# Mutations in a nanobody designed against a Parasphingorhabdus DNA transformation protein

Target sequence (possibly a single domain of the protein): MPVSAEYKEFLQELFEPLGRIKTKSMFGVDGVFMKLPDGDLMFGLIADETLYLKVDDTTRADFEAEDKRPFVYESKNGKQDVASYYELPEALYDEPDVFSDWARKAFDVALRAKKPKKKRKNKS

Starting nanobody: EVQLVESGGGLVQAGGSLRLFCAASGFTVSSYFMAWLRQAPGKRREWVALIFADGATLYADSVKDRFTISRDNAKNTVSLQMNSLKPEDTAIYFCARIDGVTEPLWGQGTQVTVSS

Co-folded model of the target and the binder:
Amino acid sequence: MPVSAEYKEFLQELFEPLGRIKTKSMFGVDGVFMKLPDGDLMFGLIADETLYLKVDDTTRADFEAEDKRPFVYESKNGKQDVASYYELPEALYDEPDVFSDWARKAFDVALRAKKPKKKRKNKS
Amino acid sequence: EVQLVESGGGLVQAGGSLRLFCAASGFTVSSYFMAWLRQAPGKRREWVALIFADGATLYADSVKDRFTISRDNAKNTVSLQMNSLKPEDTAIYFCARIDGVTEPLWGQGTQVTVSS
Repeated sequence: MPVSAEYKEFLQELFEPLGRIKTKSMFGVDGVFMKLPDGDLMFGLIADETLYLKVDDTTRADFEAEDKRPFVYESKNGKQDVASYYELPEALYDEPDVFSDWARKAFDVALRAKKPKKKRKNKS
Repeated sequence: EVQLVESGGGLVQAGGSLRLFCAASGFTVSSYFMAWLRQAPGKRREWVALIFADGATLYADSVKDRFTISRDNAKNTVSLQMNSLKPEDTAIYFCARIDGVTEPLWGQGTQVTVSS
């Protein structure tokens, strides 16, 4: 389902202390990106007007302490967890300073995961 | 009219320190997400340090605890203090203004060379 313009504007206000975000439609979700000098960085996703933030082992416990779980992709073969994206606790929508802290951590996680890759040589 | 100019680069021995400066004109640095990136010969450009509009900072793992990004709102500059320099820090260092949606503004870069 398309994400509403009102929800996108709301997220822009929440993200404002970091910078402007852009969203890109993907299969079944919208990715949340910032255009950086070395390319676009995805650090969130939106599904069904719910924001999910990028996580790794350094931040996952914070989300689990709030009883949040990974984004679940539903396919014909059943539900699959996307372990790198967790649902934002609802209370943070009303707590801009805390939201900004969690958003910056997600940004940092995404930036660290952006490692230089070896050139692919397996063409055949 | 809108410009970023980097300075403070040079040759330094391993273990030494340098301070880079980024002077901004045509806009106020405290209103923007600002960054330092670097590019070594034959390598891709990599981010080094970031400072968000609200003043919070992030660092690449390779420079954490050695480099400090800061800004001076009165002088409209962003700086990068680089301590405990290593030969692998050798690169052209660029200052960038990031808006998040449009193309970032770049400076011309300043060369840092760390000799062993």

Residues were numbered sequentially along each chain, without an antibody numbering scheme. The nanobody's CDR2 lay against a helical surface of the target that included Pro17, Leu18, Arg104 and Phe107. CDR3 met the target's Arg20 and its Lys35–Pro37 segment, while framework residues reached Pro37, Leu111, Pro116 and Lys117.

All structures and outcomes were computed, and none was confirmed by experiment. Each design was made from, and compared with, the best one so far, called the template. All mutations were in the binder.

## Phe52 to Trp

Phe52 to Trp, when placed in the starting nanobody, was predicted to favor binding. Both side chains at this CDR2 position rested against the target's Leu18, Arg104 and Phe107. The larger indole gained no new partners but may have covered this largely nonpolar patch more fully. This design became the template.

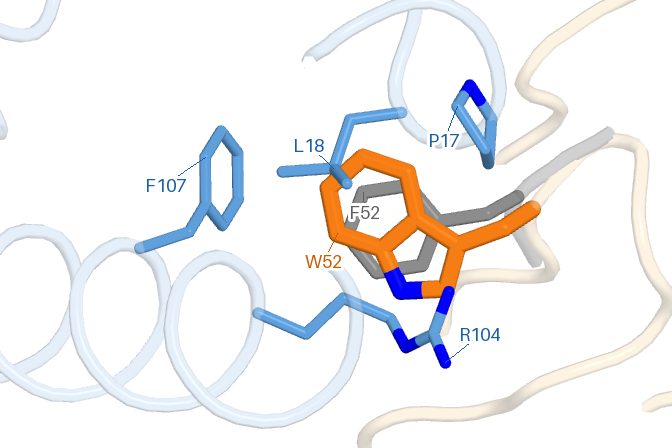
Phe52 to Trp beside target Pro17, Leu18, Arg104 and Phe107, with the old side chain gray, the new one orange and target residues blue. Here and below, any dashes link polar atoms that lie close in one sampled model; some don't hold up in repeat predictions, and the text doesn't count them.

## Gly100 to Asp

The Gly100 to Asp variant was predicted to engage the target far less strongly than the template did. Gly100, in CDR3, had formed a backbone hydrogen bond with the target's Lys35. The variant could not be placed reliably, so its contacts were unknown, but this close backbone approach may have left little room for a side chain.

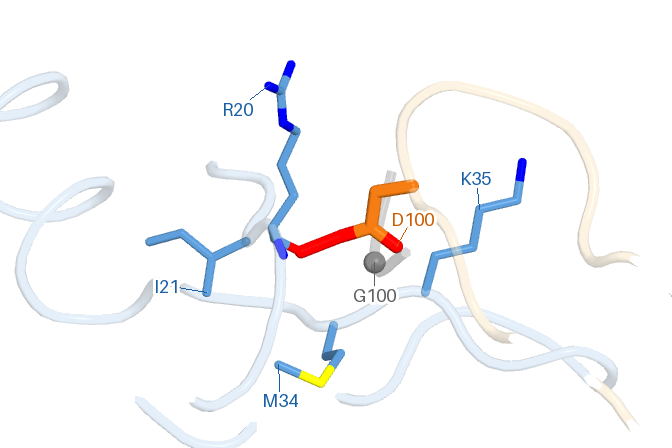
Gly100 to Asp with target Arg20, Ile21, Met34 and Lys35.

## Leu50 to Phe

Leu50 to Phe, within CDR2, had an essentially neutral influence on predicted binding. Leucine had only grazed the target's Phe107 and Leu111, whereas the ring settled against both, and binder Trp52 gained a hydrogen bond to the backbone of target Leu18. These added contacts brought no evident benefit, and Leu50 was kept.

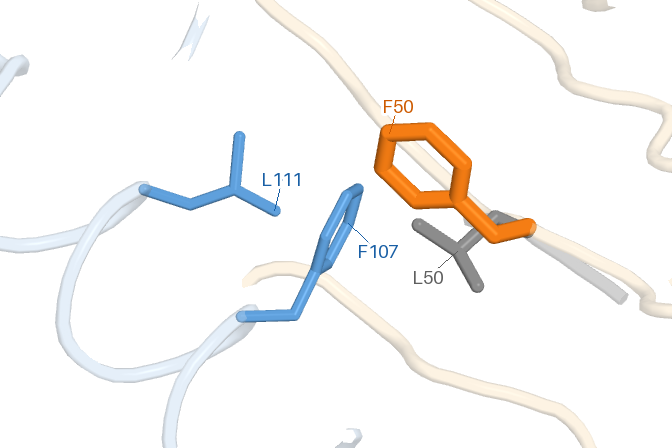
Leu50 to Phe with target Phe107 and Leu111.

## Asp99 to Leu

Given Asp99 to Leu, the expected binding was greatly diminished. Asp99, in CDR3, had held the target's Arg20 through both a backbone hydrogen bond and a salt bridge. Leucine preserved only the backbone bond, which pointed to the charge pair as the important loss.

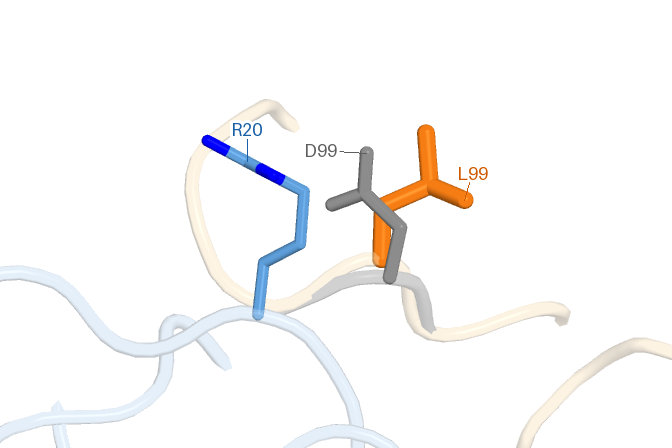
Asp99 to Leu with target Arg20.

## Asp99 to Ala

For Asp99 to Ala, the prediction was much worse. Alanine lost both bonds to the target's Arg20 and remained only in glancing contact. Since a small side chain also fared badly, the missing carboxylate explained the two results better than leucine's bulk did. Asp99 stayed.

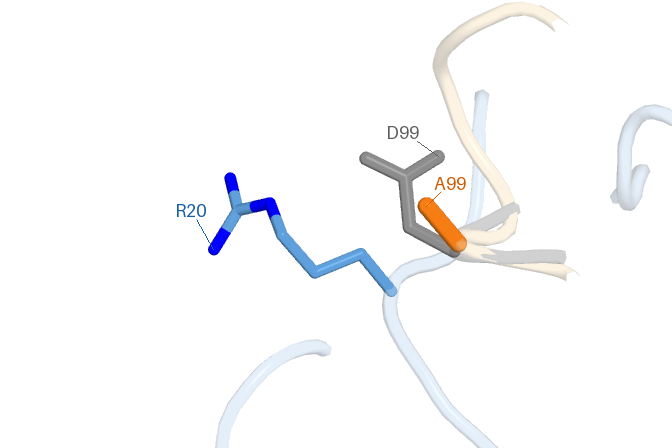
Asp99 to Ala with target Arg20.

## Ala53 to Arg

In the presence of Ala53 to Arg, modelled binding appeared enhanced. Alanine at this CDR2 position had scarcely reached the target's Pro17. Arginine formed a salt bridge with target Glu16, hydrogen-bonded to its backbone and lay against Leu18, while binder Asp54 gained contact with Pro17. A long, positive side chain seemed well suited to an acidic residue beside a nonpolar one. The mutation was carried forward.

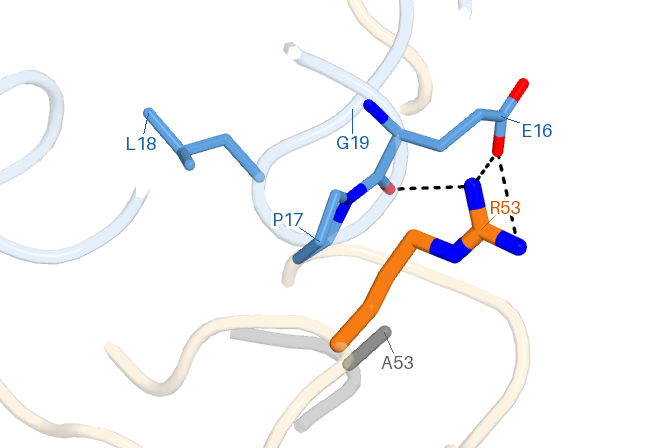
Ala53 to Arg with target Glu16, Pro17, Leu18 and Gly19.

## Phe33 to Leu and Trp52 to Phe

Placed together in the template, Phe33 to Leu and Trp52 to Phe were predicted to be favorable. In CDR1, Phe33 had pressed against the target's Met34 and Phe107, whereas leucine only brushed these and Leu18. The restored Phe52 kept the same three partners as tryptophan. Binder Arg44 gained contact with target Lys117, Arg53 lost its hydrogen bond to the Glu16 backbone, and Val101 lost contact with target Ile21.

These contacts did not explain the gain, and neither mutation could be credited alone. The pair entered the template.

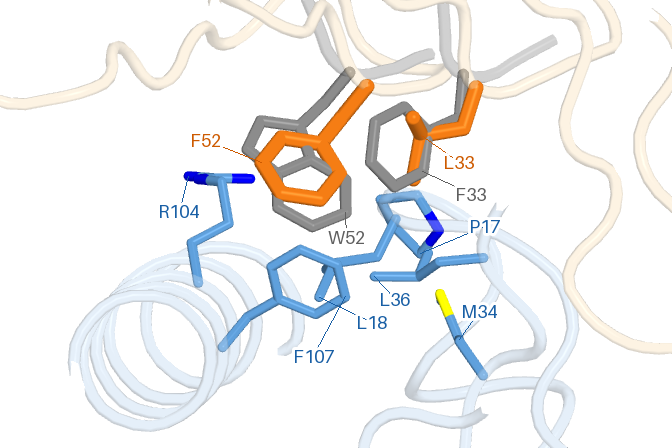
Phe33 to Leu and Trp52 to Phe with target Leu18, Met34, Arg104 and Phe107.

## Leu105 to Trp

The Leu105 to Trp variant was expected to bind about as strongly as the template. Neither side chain at this CDR3 position made consistent contact with the target. Binder Arg44 lost its contacts with target Pro116 and Lys117 at no apparent cost. The mutation was not adopted.

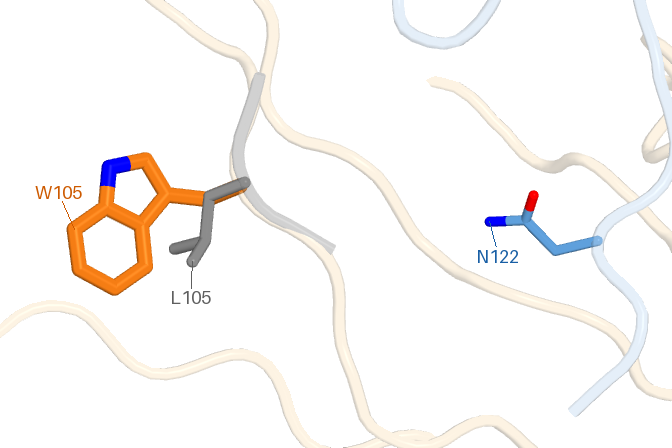
Leu105 to Trp with target Asn122.

## Asp99 to Asn and Pro104 to Gln

Asp99 to Asn with Pro104 to Gln, both in CDR3, disfavored binding in the prediction. Neutral asparagine lost the salt bridge and backbone bond to the target's Arg20. Glutamine kept proline's contacts with target Lys35, Leu36 and Pro37 and added a hydrogen bond to the Lys35 backbone, while binder Arg44 lost contact with Lys117. The decline was consistent with a need for Asp99, although the two effects could not be separated.

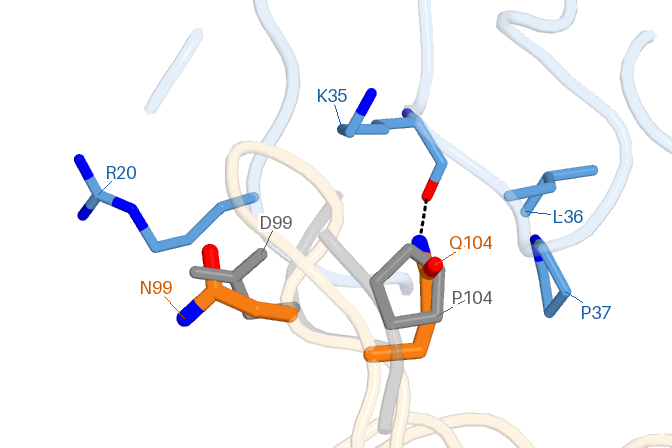
Asp99 to Asn and Pro104 to Gln with target Arg20, Lys35, Leu36 and Pro37.

## Leu105 to Tyr

With Leu105 to Tyr, the expected binding was essentially unaltered. Like leucine, tyrosine found no lasting partner on the target, and binder Arg44 again let go of target Pro116 and Lys117. Leu105 remained.

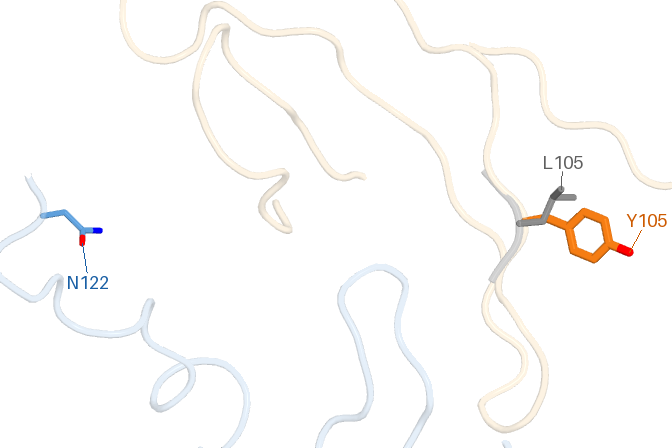
Leu105 to Tyr with target Asn122.

## Arg53 to Tyr

In a word, the prediction for Arg53 to Tyr was worse. Tyrosine retained arginine's backbone hydrogen bond with the target's Pro17 and lay along Pro17, Leu18 and Gly19, but it lost the packing and salt bridge with Glu16. Binder Arg44 also lost contact with target Lys117. The ring's contacts apparently could not replace the charge pair.

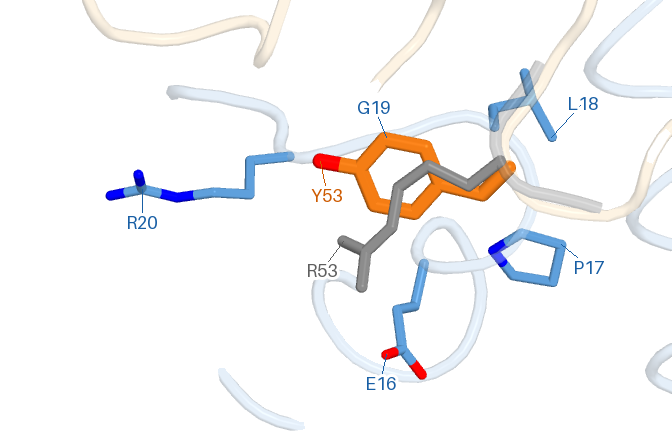
Arg53 to Tyr with target Glu16 through Arg20.

## Leu105 to Lys

With Leu105 to Lys present, computed binding appeared unaffected. Lysine, too, made no persistent target contact. Aliphatic, aromatic and charged residues thus behaved alike here, as would be expected outside the interface. The template was unchanged.

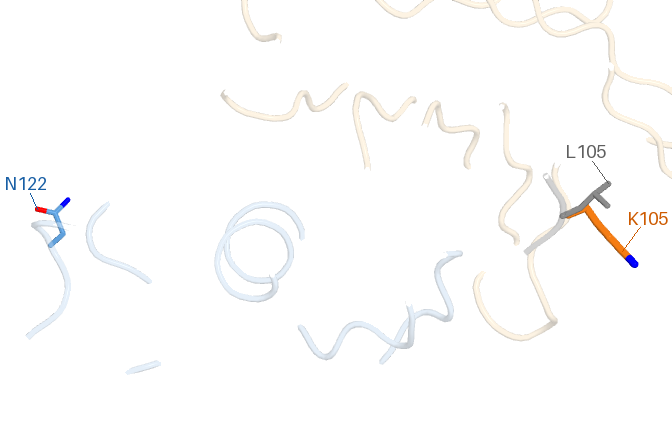
Leu105 to Lys with target Asn122.

## Arg53 to Pro

Arg53 to Pro, when placed in the template, was predicted to be unfavorable. Proline touched the target's Pro17 and Leu18 but made neither the Glu16 salt bridge nor the backbone bond to Pro17, and binder Arg44 lost contact with Lys117. Alanine, tyrosine and proline had all fared worse than arginine, and all lacked the charge pair, which suggested that it mattered. Arg53 was retained.

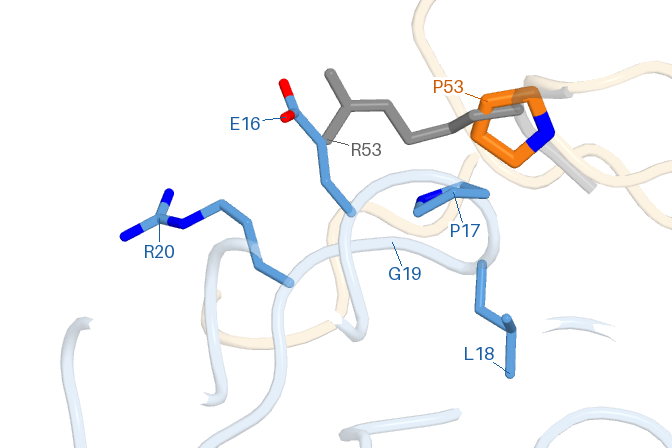
Arg53 to Pro with target Glu16 through Arg20.

## Ala96 to Ser

The Ala96 to Ser variant was predicted to engage the target about as strongly as the template did. Both small residues, at the base of CDR3, only skimmed the target's Pro37, and the hydroxyl found no target partner. Binder Arg44 and Arg53 lost packing against target Lys117 and Glu16, respectively, though the Glu16 salt bridge persisted. Ala96 was kept.

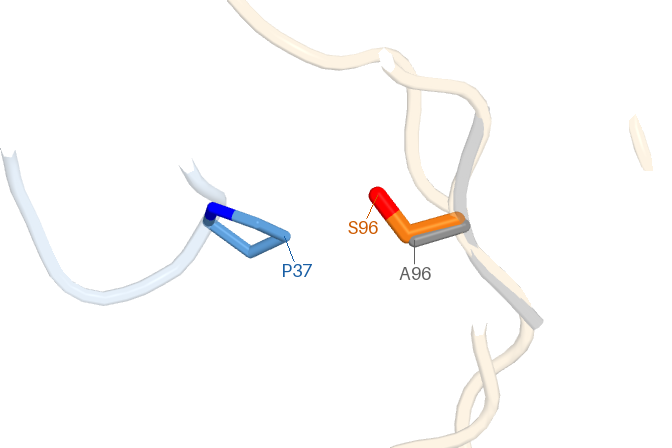
Ala96 to Ser with target Pro37.

## Leu58 to Pro and Thr102 to Ile

Leu58 to Pro in CDR2, combined with Thr102 to Ile in CDR3, weakened predicted binding. Leu58 had rested on the target's Phe107 and Asp108, whereas proline made no stable contact. Ile102, like threonine, only grazed target Lys35, and it also brushed Arg20. Binder Arg53 shifted from target Leu18 to Pro17 and regained its hydrogen bond to the Glu16 backbone. Loss of the leucine packing was a plausible cause, but it was not tested alone. Neither mutation was kept.

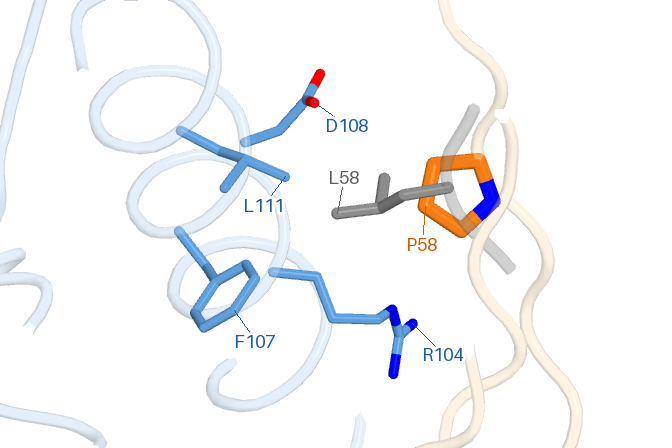
Leu58 to Pro with target Arg104, Phe107, Asp108 and Leu111.

## Asp99 to Tyr and Val101 to Ala

Given Asp99 to Tyr and Val101 to Ala, the expected binding was diminished. Tyrosine kept the backbone bond to the target's Arg20 and lay against that residue, but could form no salt bridge. Alanine preserved valine's contact with Arg20 and added a backbone bond to it, while binder Arg53 lost contact with target Leu18. The missing charge pair was again a likely contributor, though the mutations were not separated. The template stood.

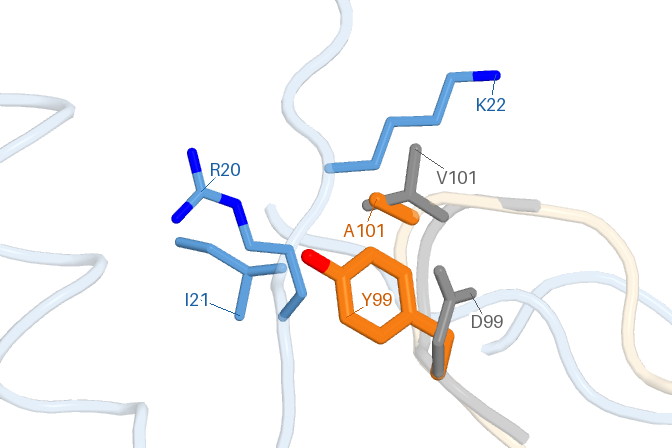
Asp99 to Tyr and Val101 to Ala with target Arg20, Ile21 and Lys22.

## Gly100 to Ile

The predicted outcome of Gly100 to Ile was far worse. Isoleucine contacted the target's Arg20, Ile21 and Lys22, but glycine's backbone bond to Lys35 disappeared. Binder Asp99 lost its backbone bond to Arg20, Val101 lost its contact there, and Arg44 lost contact with Lys117. Together with the aspartate result, this suggested that a side chain here, whether charged or nonpolar, disturbed the seating of CDR3. Gly100 stayed.

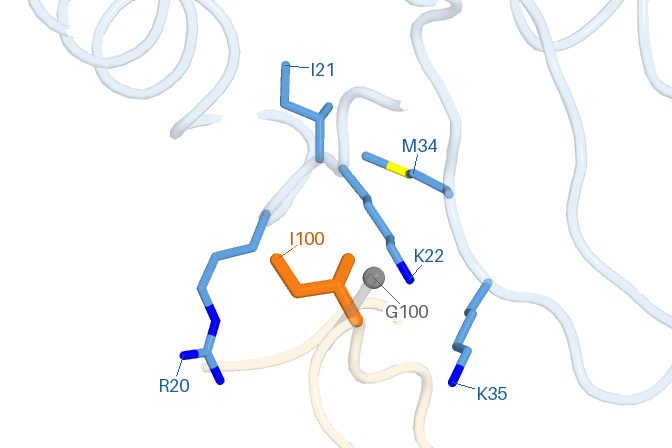
Gly100 to Ile with target Arg20, Ile21, Lys22, Met34 and Lys35.

## The best design and the target's preferences

The best design differed from the start by Phe33 to Leu and Ala53 to Arg, position 52 having returned to phenylalanine. It was predicted to bind far better than the starting nanobody, and its interface was modelled with confidence.

Final nanobody: EVQLVESGGGLVQAGGSLRLFCAASGFTVSSYLMAWLRQAPGKRREWVALIFRDGATLYADSVKDRFTISRDNAKNTVSLQMNSLKPEDTAIYFCARIDGVTEPLWGQGTQVTVSS

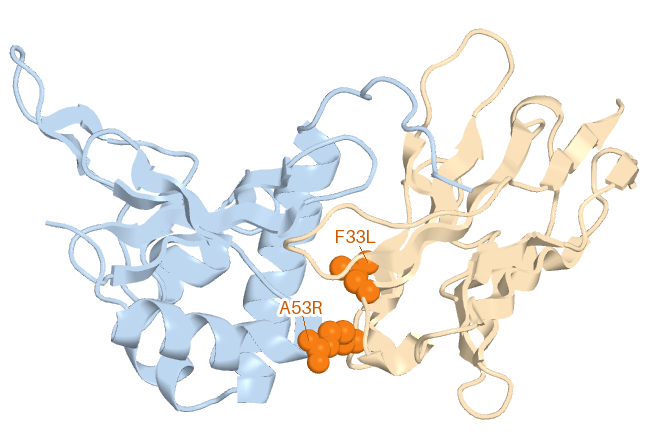
The final complex, with the target pale blue, the binder pale orange and side chains that differ from the start as orange spheres.

The predictions favored a binder with an acidic residue at position 99 for the target's Arg20, arginine at 53 for Glu16, and glycine at 100 for the backbone approach to Lys35. The favored designs also had an aromatic ring at 52 against target Leu18, Arg104 and Phe107, with phenylalanine there and leucine at 33 the best combination tried. Support for leucine at 58, over target Phe107, came only from a paired mutation.

Other binder residues contributed to the modelled interface but were never varied. Asp54 and Glu103 paired with target Arg104 and Lys35, Trp47 covered Leu111, and Leu37, Ile98 and Trp106 surrounded Pro37.

The substitutions tried at binder positions 50, 96 and 105 offered no predicted gain. Above all, the predictions argued against adding a side chain at 100 or giving up the charge at 99 or 53, even in exchange for new nonpolar contacts.